Q: The target is the ascorbate-specific PTS system EIIA component from Gammaproteobacteria: MITEKHVALNIATDSPQDAICQVGQLMVNNGLVEPSYIEGMLHIYEEFGPYWVLTHGLAMPHARPEDGAIESGFVIMTLEQPLNFGHEEHDPVSIVIGMSATDQNKHIENIQQLTQVLNNKQKINMIMQAKEYPEVIEIMNR

The starting design is a 65-residue minibinder: MSEEERELVRRLKKIIAENDPQARELVEKAPDSDIASLISFALYLEEEVREEALEIARKIIKLRQ

Backbone model:
């Protein structure tokens, strides 16, 4: 269940690493991950590049469960200014969804919950423009 | 996409499908261009299988550069 604590709107960032750290801290604050998970996400980004920029404007950073996953779930962060993660087709990014899962099955469940947003450019655009938490929750449930 | 890349994608999909039964259908239906899903599933494999899968993913990424 996503609540106001899982959503951070119009966050100022100045680099992909800063965005990863900020979304990771939101996950830590919500009990989804240990702080070490942030380092895991940074290492994955360094090694594999911006592969998690899945569609225009949206990135879904995550790490391995042993990097510090505590609970399965996700958080949603929107950026004050769009940010280039380095993806040739899908940059710039305005939405960063941090994902945590404790196992393979839970990971697939997260992806399935997010599929309606990932496949809908109108929903992505509405989330980018949202000013309040209830707007994000309404879009995610439609 | 080169034939080398297609073969690496097939190998990566096979490893994931053999080691993550719930991902099998998703991986088999995924477009060959969708390296993001494959890396994501590979991260959840057991360590020794994961390292083989991620090495293949690195090769695919290098070919696309």
């Amino acid at each position: 269940m996503i609540t106001e604590k899982h959503v951070a709107l119009n966050i100022a960032t100045d680099s992909p690493q800063d965005a990863i750290c900020q979304v990771g801290q939101l996950m830590v604050n919500n009990g989804l991950v240990e702080p070490s998970y942030i380092e895991g996400m940074l290492h994955i980004y360094e090694e594999f590049g911006p592969y998690w920029v899945l569609t225009h404007g949206l990135a879904m950073p995550h790490a391995r469960p042993e990097d510090g996953a505590i609970e399965s779930g996700f958080v949603i962060m929107t950026l004050e200014q769009p940010l280039n993660f380095g993806h040739e087709e899908h940059d710039p990014v305005s939405i960063v969804i941090g994902m945590s899962a404790t196992d393979q099955n839970k990971h697939i469940e997260n992806i399935q919950q997010l599929t309606q947003v990932l496949n809908n450019k109108q929903k992505i655009n509405m989330i980018m423009q949202a000013k309040e938490y209830p707007e994000v929750i309404e879009i995610m449930n439609r | 996409m080169s034939e080398e890349e297609r073969e690496l994608v097939r190998r990566l999909k096979k490893i994931i499908a053999e080691n993550d039964p719930q991902a099998r259908e998703l991986v088999e239906k995924a477009p060959d261009s969708d390296i993001a899903s494959l890396i994501s599933f590979a991260l959840y494999l057991e360590e020794e299988v994961r390292e083989e899968a991620l090495e293949i993913a690195r090769k695919i990424i290098k070919l696309r550069q």

Where do they meet?

A: Mainly where the binder's third and fourth helices face a patch that includes the target's Phe48, Tyr51, His62, Arg64, Gln104, His107 and Ile108. All structures and binding outcomes here are computed, not measured.

Q: Do glutamate in place of Asp20, leucine in place of Tyr44 and lysine in place of Arg58 reduce binding?

A: Yes, predicted binding falls sharply. In the parent sequence, meaning the best design so far, Tyr44 on helix 3 nestles among the target's Pro65, Ala101, Asp103, Gln104 and His107. This candidate cannot be placed reliably, and no single mutation can be blamed.

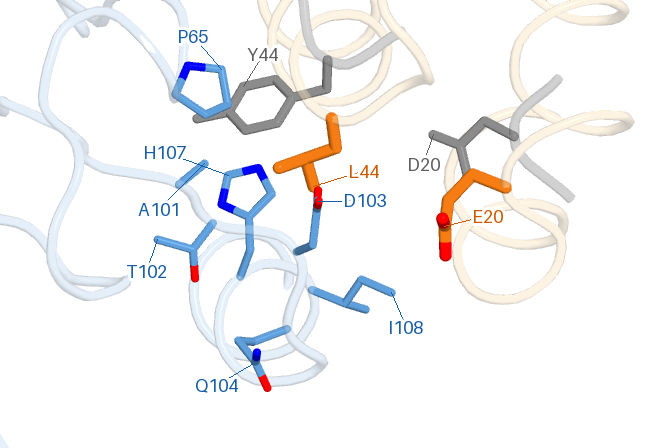
Leucine at 44 and glutamate at 20 near target Pro65 and Gln104, with old side chains gray, new ones orange and target residues blue. These views use one predicted model apiece and draw its polar contacts as dashes; the text follows the consensus of the predictions, so the two can differ.

Q: What's the effect of isoleucine in place of Ala36?

A: Negative, as modelled. This helix 3 alanine touches the target's Tyr51, while isoleucine also reaches its Trp52, Leu54, Met60 and His62. The added contacts don't explain the loss, though branching near the backbone may suit the helix poorly.

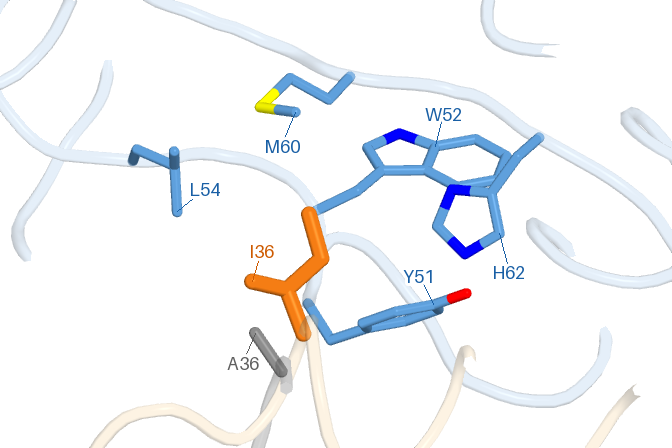
Isoleucine at 36 beside target Tyr51, Trp52 and Met60.

Q: Does asparagine in place of Phe41 weaken the interaction?

A: Yes, the predicted interaction weakens. On helix 3, phenylalanine covers the target's Ile108 and Ile111. Asparagine instead hydrogen-bonds to target Gln104, and binder Leu26 also loses Ile108. The polar bond apparently cannot replace that hydrophobic cover.

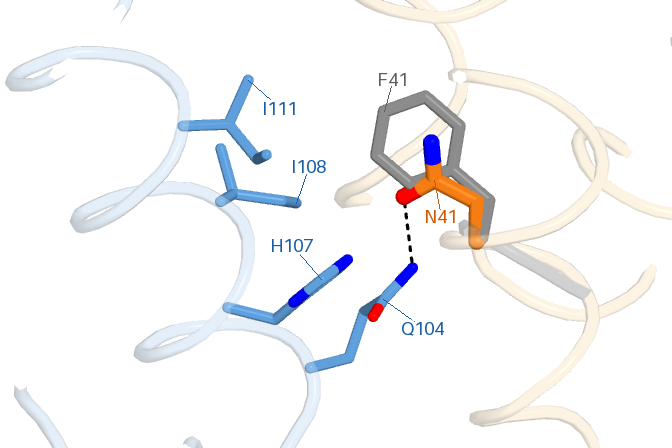
Asparagine at 41 near target Gln104, Ile108 and Ile111.

Q: Do valine in place of Ile39 and alanine in place of Leu43 reduce binding?

A: Yes, greatly, by prediction. In the parent's third helix, Ile39 rests against target Phe48 and Tyr51, and Leu43 against target Arg64. Shortening both may remove too much nonpolar surface, but no dependable complex emerges to show it.

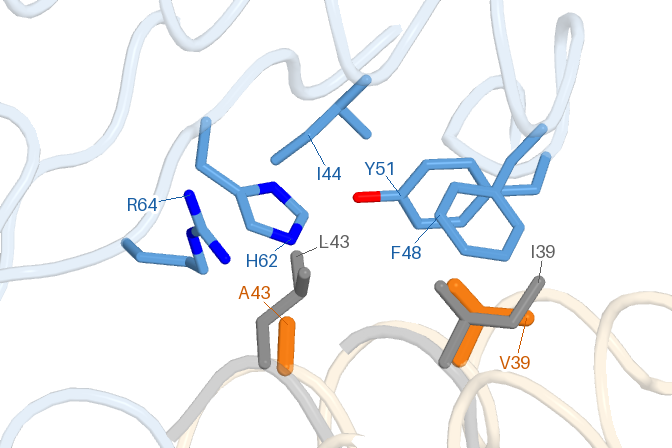
Valine at 39 and alanine at 43 near target Phe48, Tyr51 and Arg64.

Q: What's the effect of isoleucine in place of both Ala36 and Leu43, with phenylalanine in place of Tyr44?

A: Strongly negative in the prediction. Phenylalanine lacks the hydroxyl that bonds to the backbone of target Ala101, and isoleucine at 36 is unfavorable alone. With the binder's placement uncertain, each mutation's share is unclear.

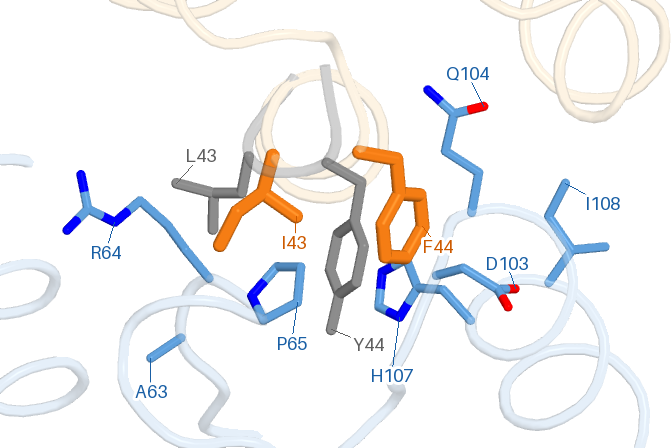
Phenylalanine at 44 and isoleucine at 43, laid onto the parent's pose near target Arg64 and Pro65.

Q: Do asparagine in place of Asp20, glutamate in place of Leu43 and leucine in place of Tyr44 weaken the interaction?

A: Yes, a large loss is expected. Glutamate could in principle pair with target Arg64, which Leu43 touches, but no credible arrangement appears. Losing the neighboring tyrosine ring may contribute.

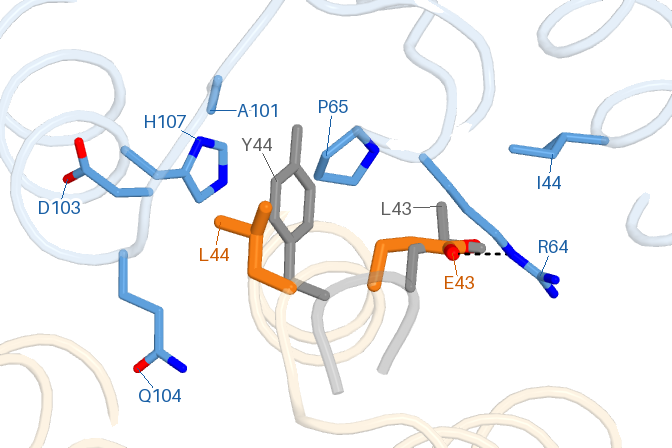
Leucine at 44 and glutamate at 43 near target Arg64, Pro65 and His107.

Q: Does isoleucine in place of the binder's Leu54 reduce binding?

A: Yes, it reduces computed binding. Both isomers contact target Phe48 from helix 4, so the contacts leave the difference unexplained.

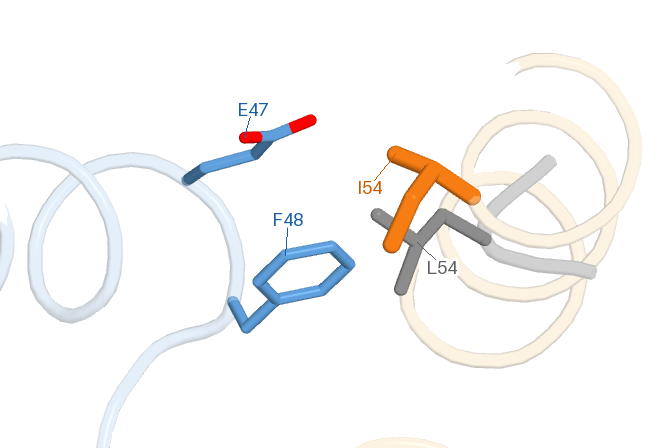
Isoleucine at binder position 54 beside target Glu47 and Phe48.

Q: What's the effect of isoleucine in place of Tyr44 alone?

A: Strongly negative, as predicted. The binder no longer finds a convincing seat. A shorter, branched side chain probably cannot fill the space between target Pro65 and His107 as a flat ring does.

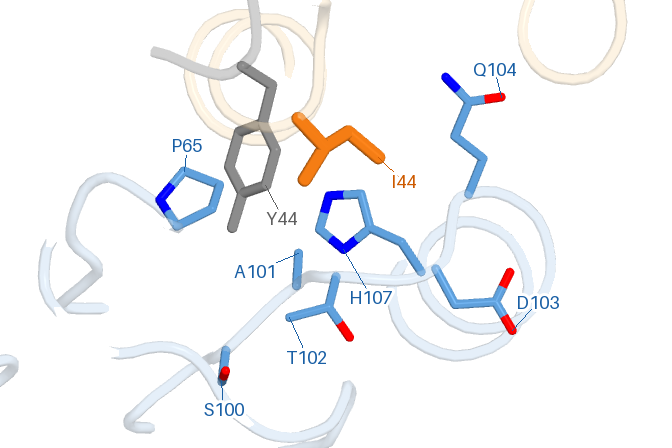
Isoleucine at binder position 44 among target Pro65, Ala101 and His107.

Q: Do histidine in place of Asn19 and methionine in place of Asp20 weaken the interaction?

A: No, the modelled interaction tightens, and this becomes the parent sequence. Position 19, on helix 1, only grazes target Gln104 either way. In the following loop, methionine keeps aspartate's Gln104 contact and adds target Ile108, which now meets binder Ala23 instead of Leu26 and Phe41. Methionine's nonpolar reach plausibly helps, though neither mutation is isolated.

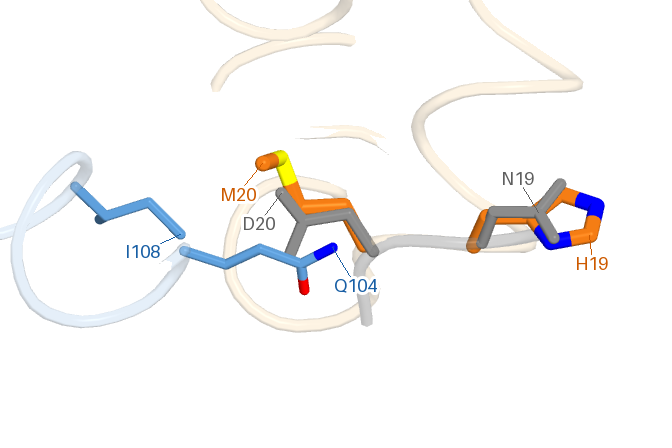
Methionine at 20 and histidine at 19 near target Gln104 and Ile108.

Q: Does asparagine in place of Arg58 reduce binding?

A: Yes, predicted binding drops. Asparagine still touches target Phe48 from helix 4, but arginine's salt bridge to target Glu47 disappears, suggesting that the charge pair matters.

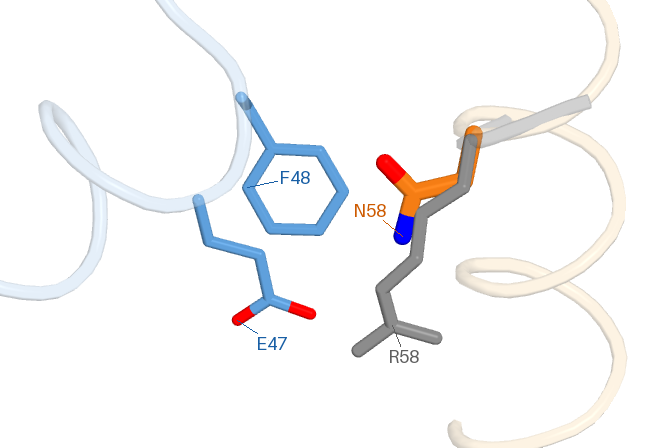
Asparagine at 58 beside target Glu47 and Phe48.

Q: What's the effect of leucine in place of Ser40, arginine in place of Tyr44 and serine in place of Ala57?

A: Strongly negative, as computed. On helix 3, leucine forfeits serine's side-chain hydrogen bonds to target His62 and His107. Arginine keeps the bond to target Ala101 but loses its neighbors Asp103 and Gln104. Position 57 only brushes target Phe48 throughout, so the other mutations seem likelier causes.

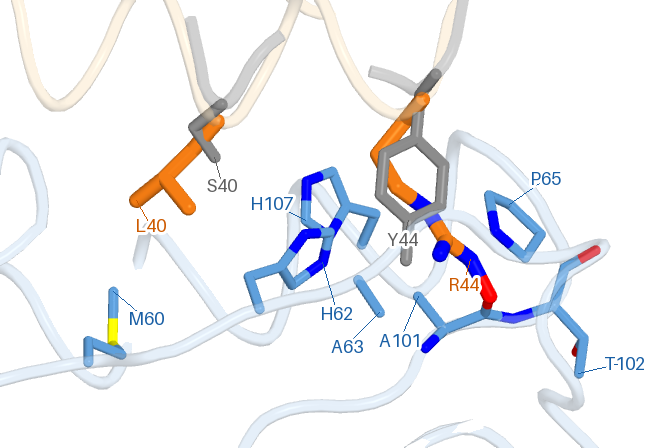
Arginine at 44 and leucine at 40 near target His62, Ala101 and His107.

Q: Do glutamate in place of Ala36, alanine in place of Ser40 and asparagine in place of Arg58 weaken the interaction?

A: Yes, severely, in the prediction. No trustworthy complex forms. Possible reasons include a charge facing the nonpolar patch around target Tyr51, no hydroxyl for the target's histidines, and no positive partner for its Glu47.

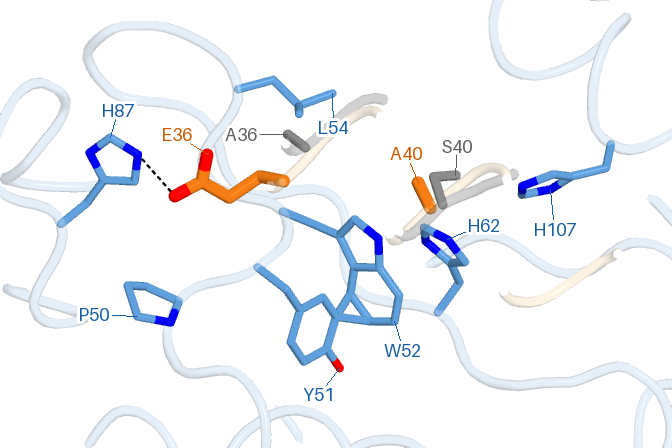
Alanine at 40 and glutamate at 36 near target Tyr51, His62 and His107.

Q: Does serine in place of Tyr44 reduce binding?

A: Yes, modelled binding falls steeply. Of tyrosine's target partners, serine retains only His107, and binder Ile39 loses target Phe48. The pocket appears to need more bulk.

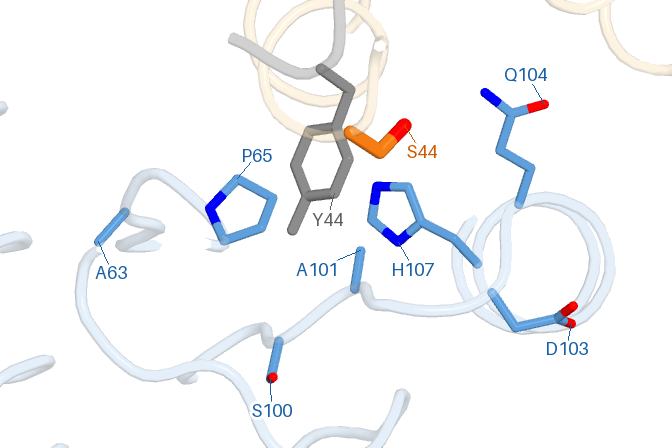
Serine at 44 among target Pro65, Ala101 and His107.

Q: What's the effect of phenylalanine in place of Ala36?

A: Positive, by prediction, and it joins the parent sequence. Beyond alanine's contact with target Tyr51, the ring reaches the target's Trp52, Leu54, Met60, His62 and Ile111, while binder Phe41 gains target His107 and Ile108. Isoleucine reaches most of this pocket yet fares worse than alanine, so aromatic shape probably matters beyond hydrophobicity.

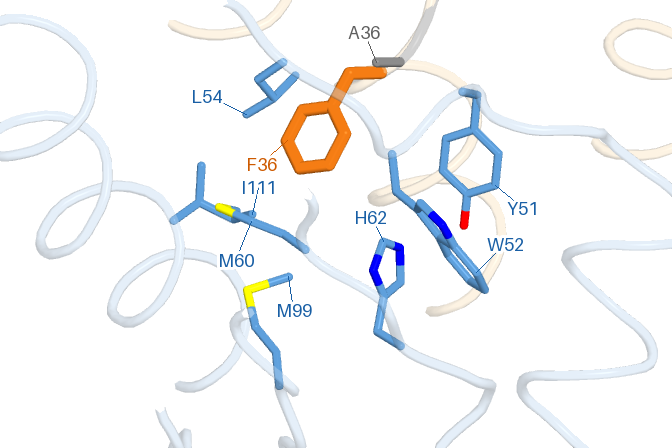
Phenylalanine at 36 among target Tyr51, Trp52, Met60 and Ile111.

Q: Do methionine in place of Gln22 and leucine in place of Phe36 weaken the interaction?

A: Yes, the computed interaction weakens greatly. On helix 2, methionine keeps target Asn105 and adds Ile108, but leucine loses the target's Met60, His62 and Ile111. An underfilled pocket is a reasonable guess, although the mutations come together.

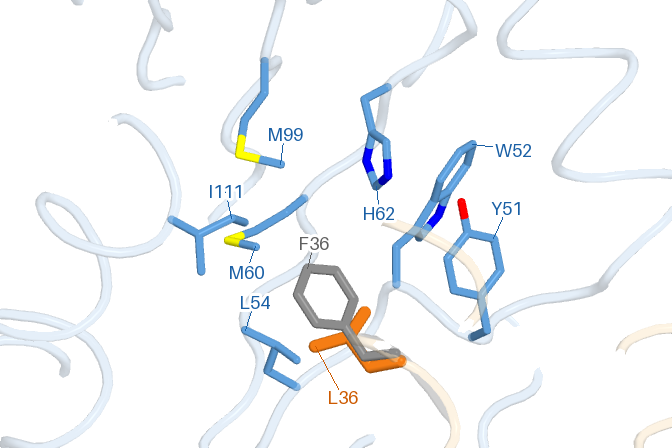
Leucine at 36 near target Tyr51, Met60, His62 and Ile111.

Q: Does phenylalanine in place of both Leu43 and Glu46, with alanine in place of Arg50, reduce binding?

A: Yes, a large reduction is predicted. Phe43 adds target Phe48, Tyr51 and His62, but binder Ser40 loses its hydrogen bond to His62, perhaps through crowding. Arg50's salt bridge to target Glu66 also goes, and neither Ala50 nor the loop's Phe46 holds a lasting contact.

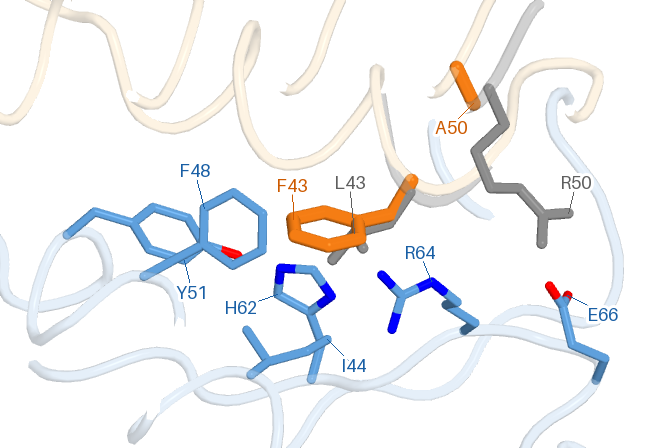
Phenylalanine at 43 and alanine at 50 near target His62, Arg64 and Glu66.

Q: What's the effect of proline in place of Ser40?

A: Strongly negative, as modelled. The side-chain hydrogen bonds to target His62 and His107 vanish, and binder Phe36 loses the target's Trp52, Leu54 and Met60. Proline may also distort helix 3.

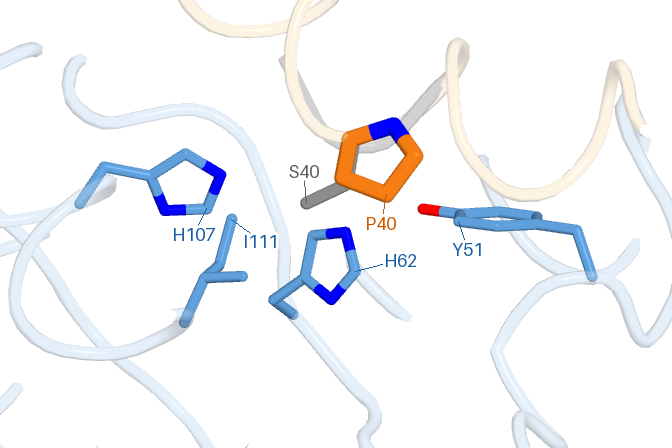
Proline at 40 beside target Tyr51, His62 and His107.

Q: Do methionine in place of Phe41, phenylalanine in place of Tyr44 and valine in place of Ile61 weaken the interaction?

A: No, the predicted interaction tightens, and all are kept. Met41 retains target His107 and Ile108 but loses Ile111. Phe44 fills tyrosine's pocket without the bond to target Ala101, and Val61 still meets target Phe48. Binder Gln22 and Leu43 gain hydrogen bonds to target Gln104 and Arg64 respectively, while the bridge to target Glu66 is lost. No mutation earns sole credit, but tyrosine's hydroxyl seems dispensable here.

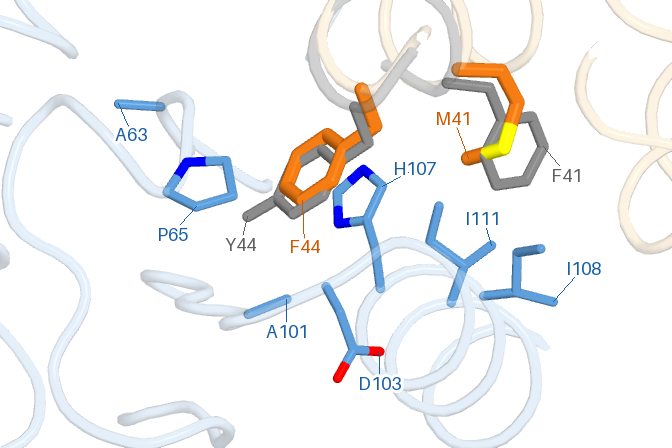
Phenylalanine at 44 and methionine at 41 near target Pro65, His107 and Ile108.

Q: Which design is best overall?

A: That candidate, predicted to bind far better than the start. It carries His19, Met20, Phe36, Met41, Phe44 and Val61: MSEEERELVRRLKKIIAEHMPQARELVEKAPDSDIFSLISMALFLEEEVREEALEIARKIVKLRQ

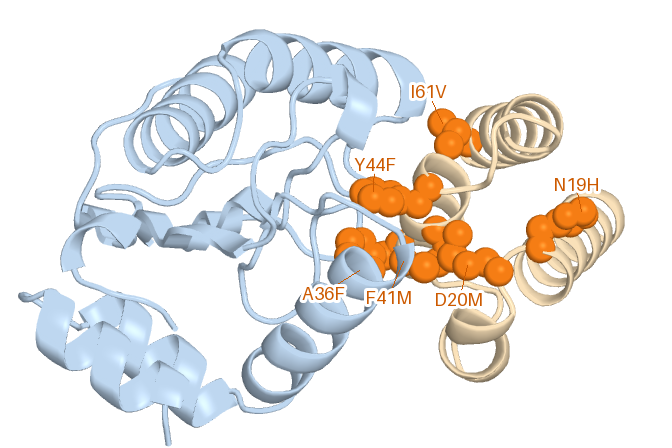
The final complex, with the target pale blue, the binder pale orange and side chains that differ from the start as orange spheres.

Q: What does this target want from a binder?

A: The predictions favor a third helix with phenylalanine at 36 for the target's Tyr51 and Met60 pocket, an aromatic ring at 44 beside its Pro65, and serine at 40 bonding to its His62 and His107. Nonpolar side chains at binder positions 20 and 41 suit the region around target Ile108. Binder Ile39, Leu43 and Leu54 appear best retained, along with Arg58 opposite target Glu47.

They disfavor nonaromatic replacements at 44, isoleucine at 36 or 54, proline at 40, and asparagine at 41 or 58. Extra contacts alone do not ensure a predicted gain.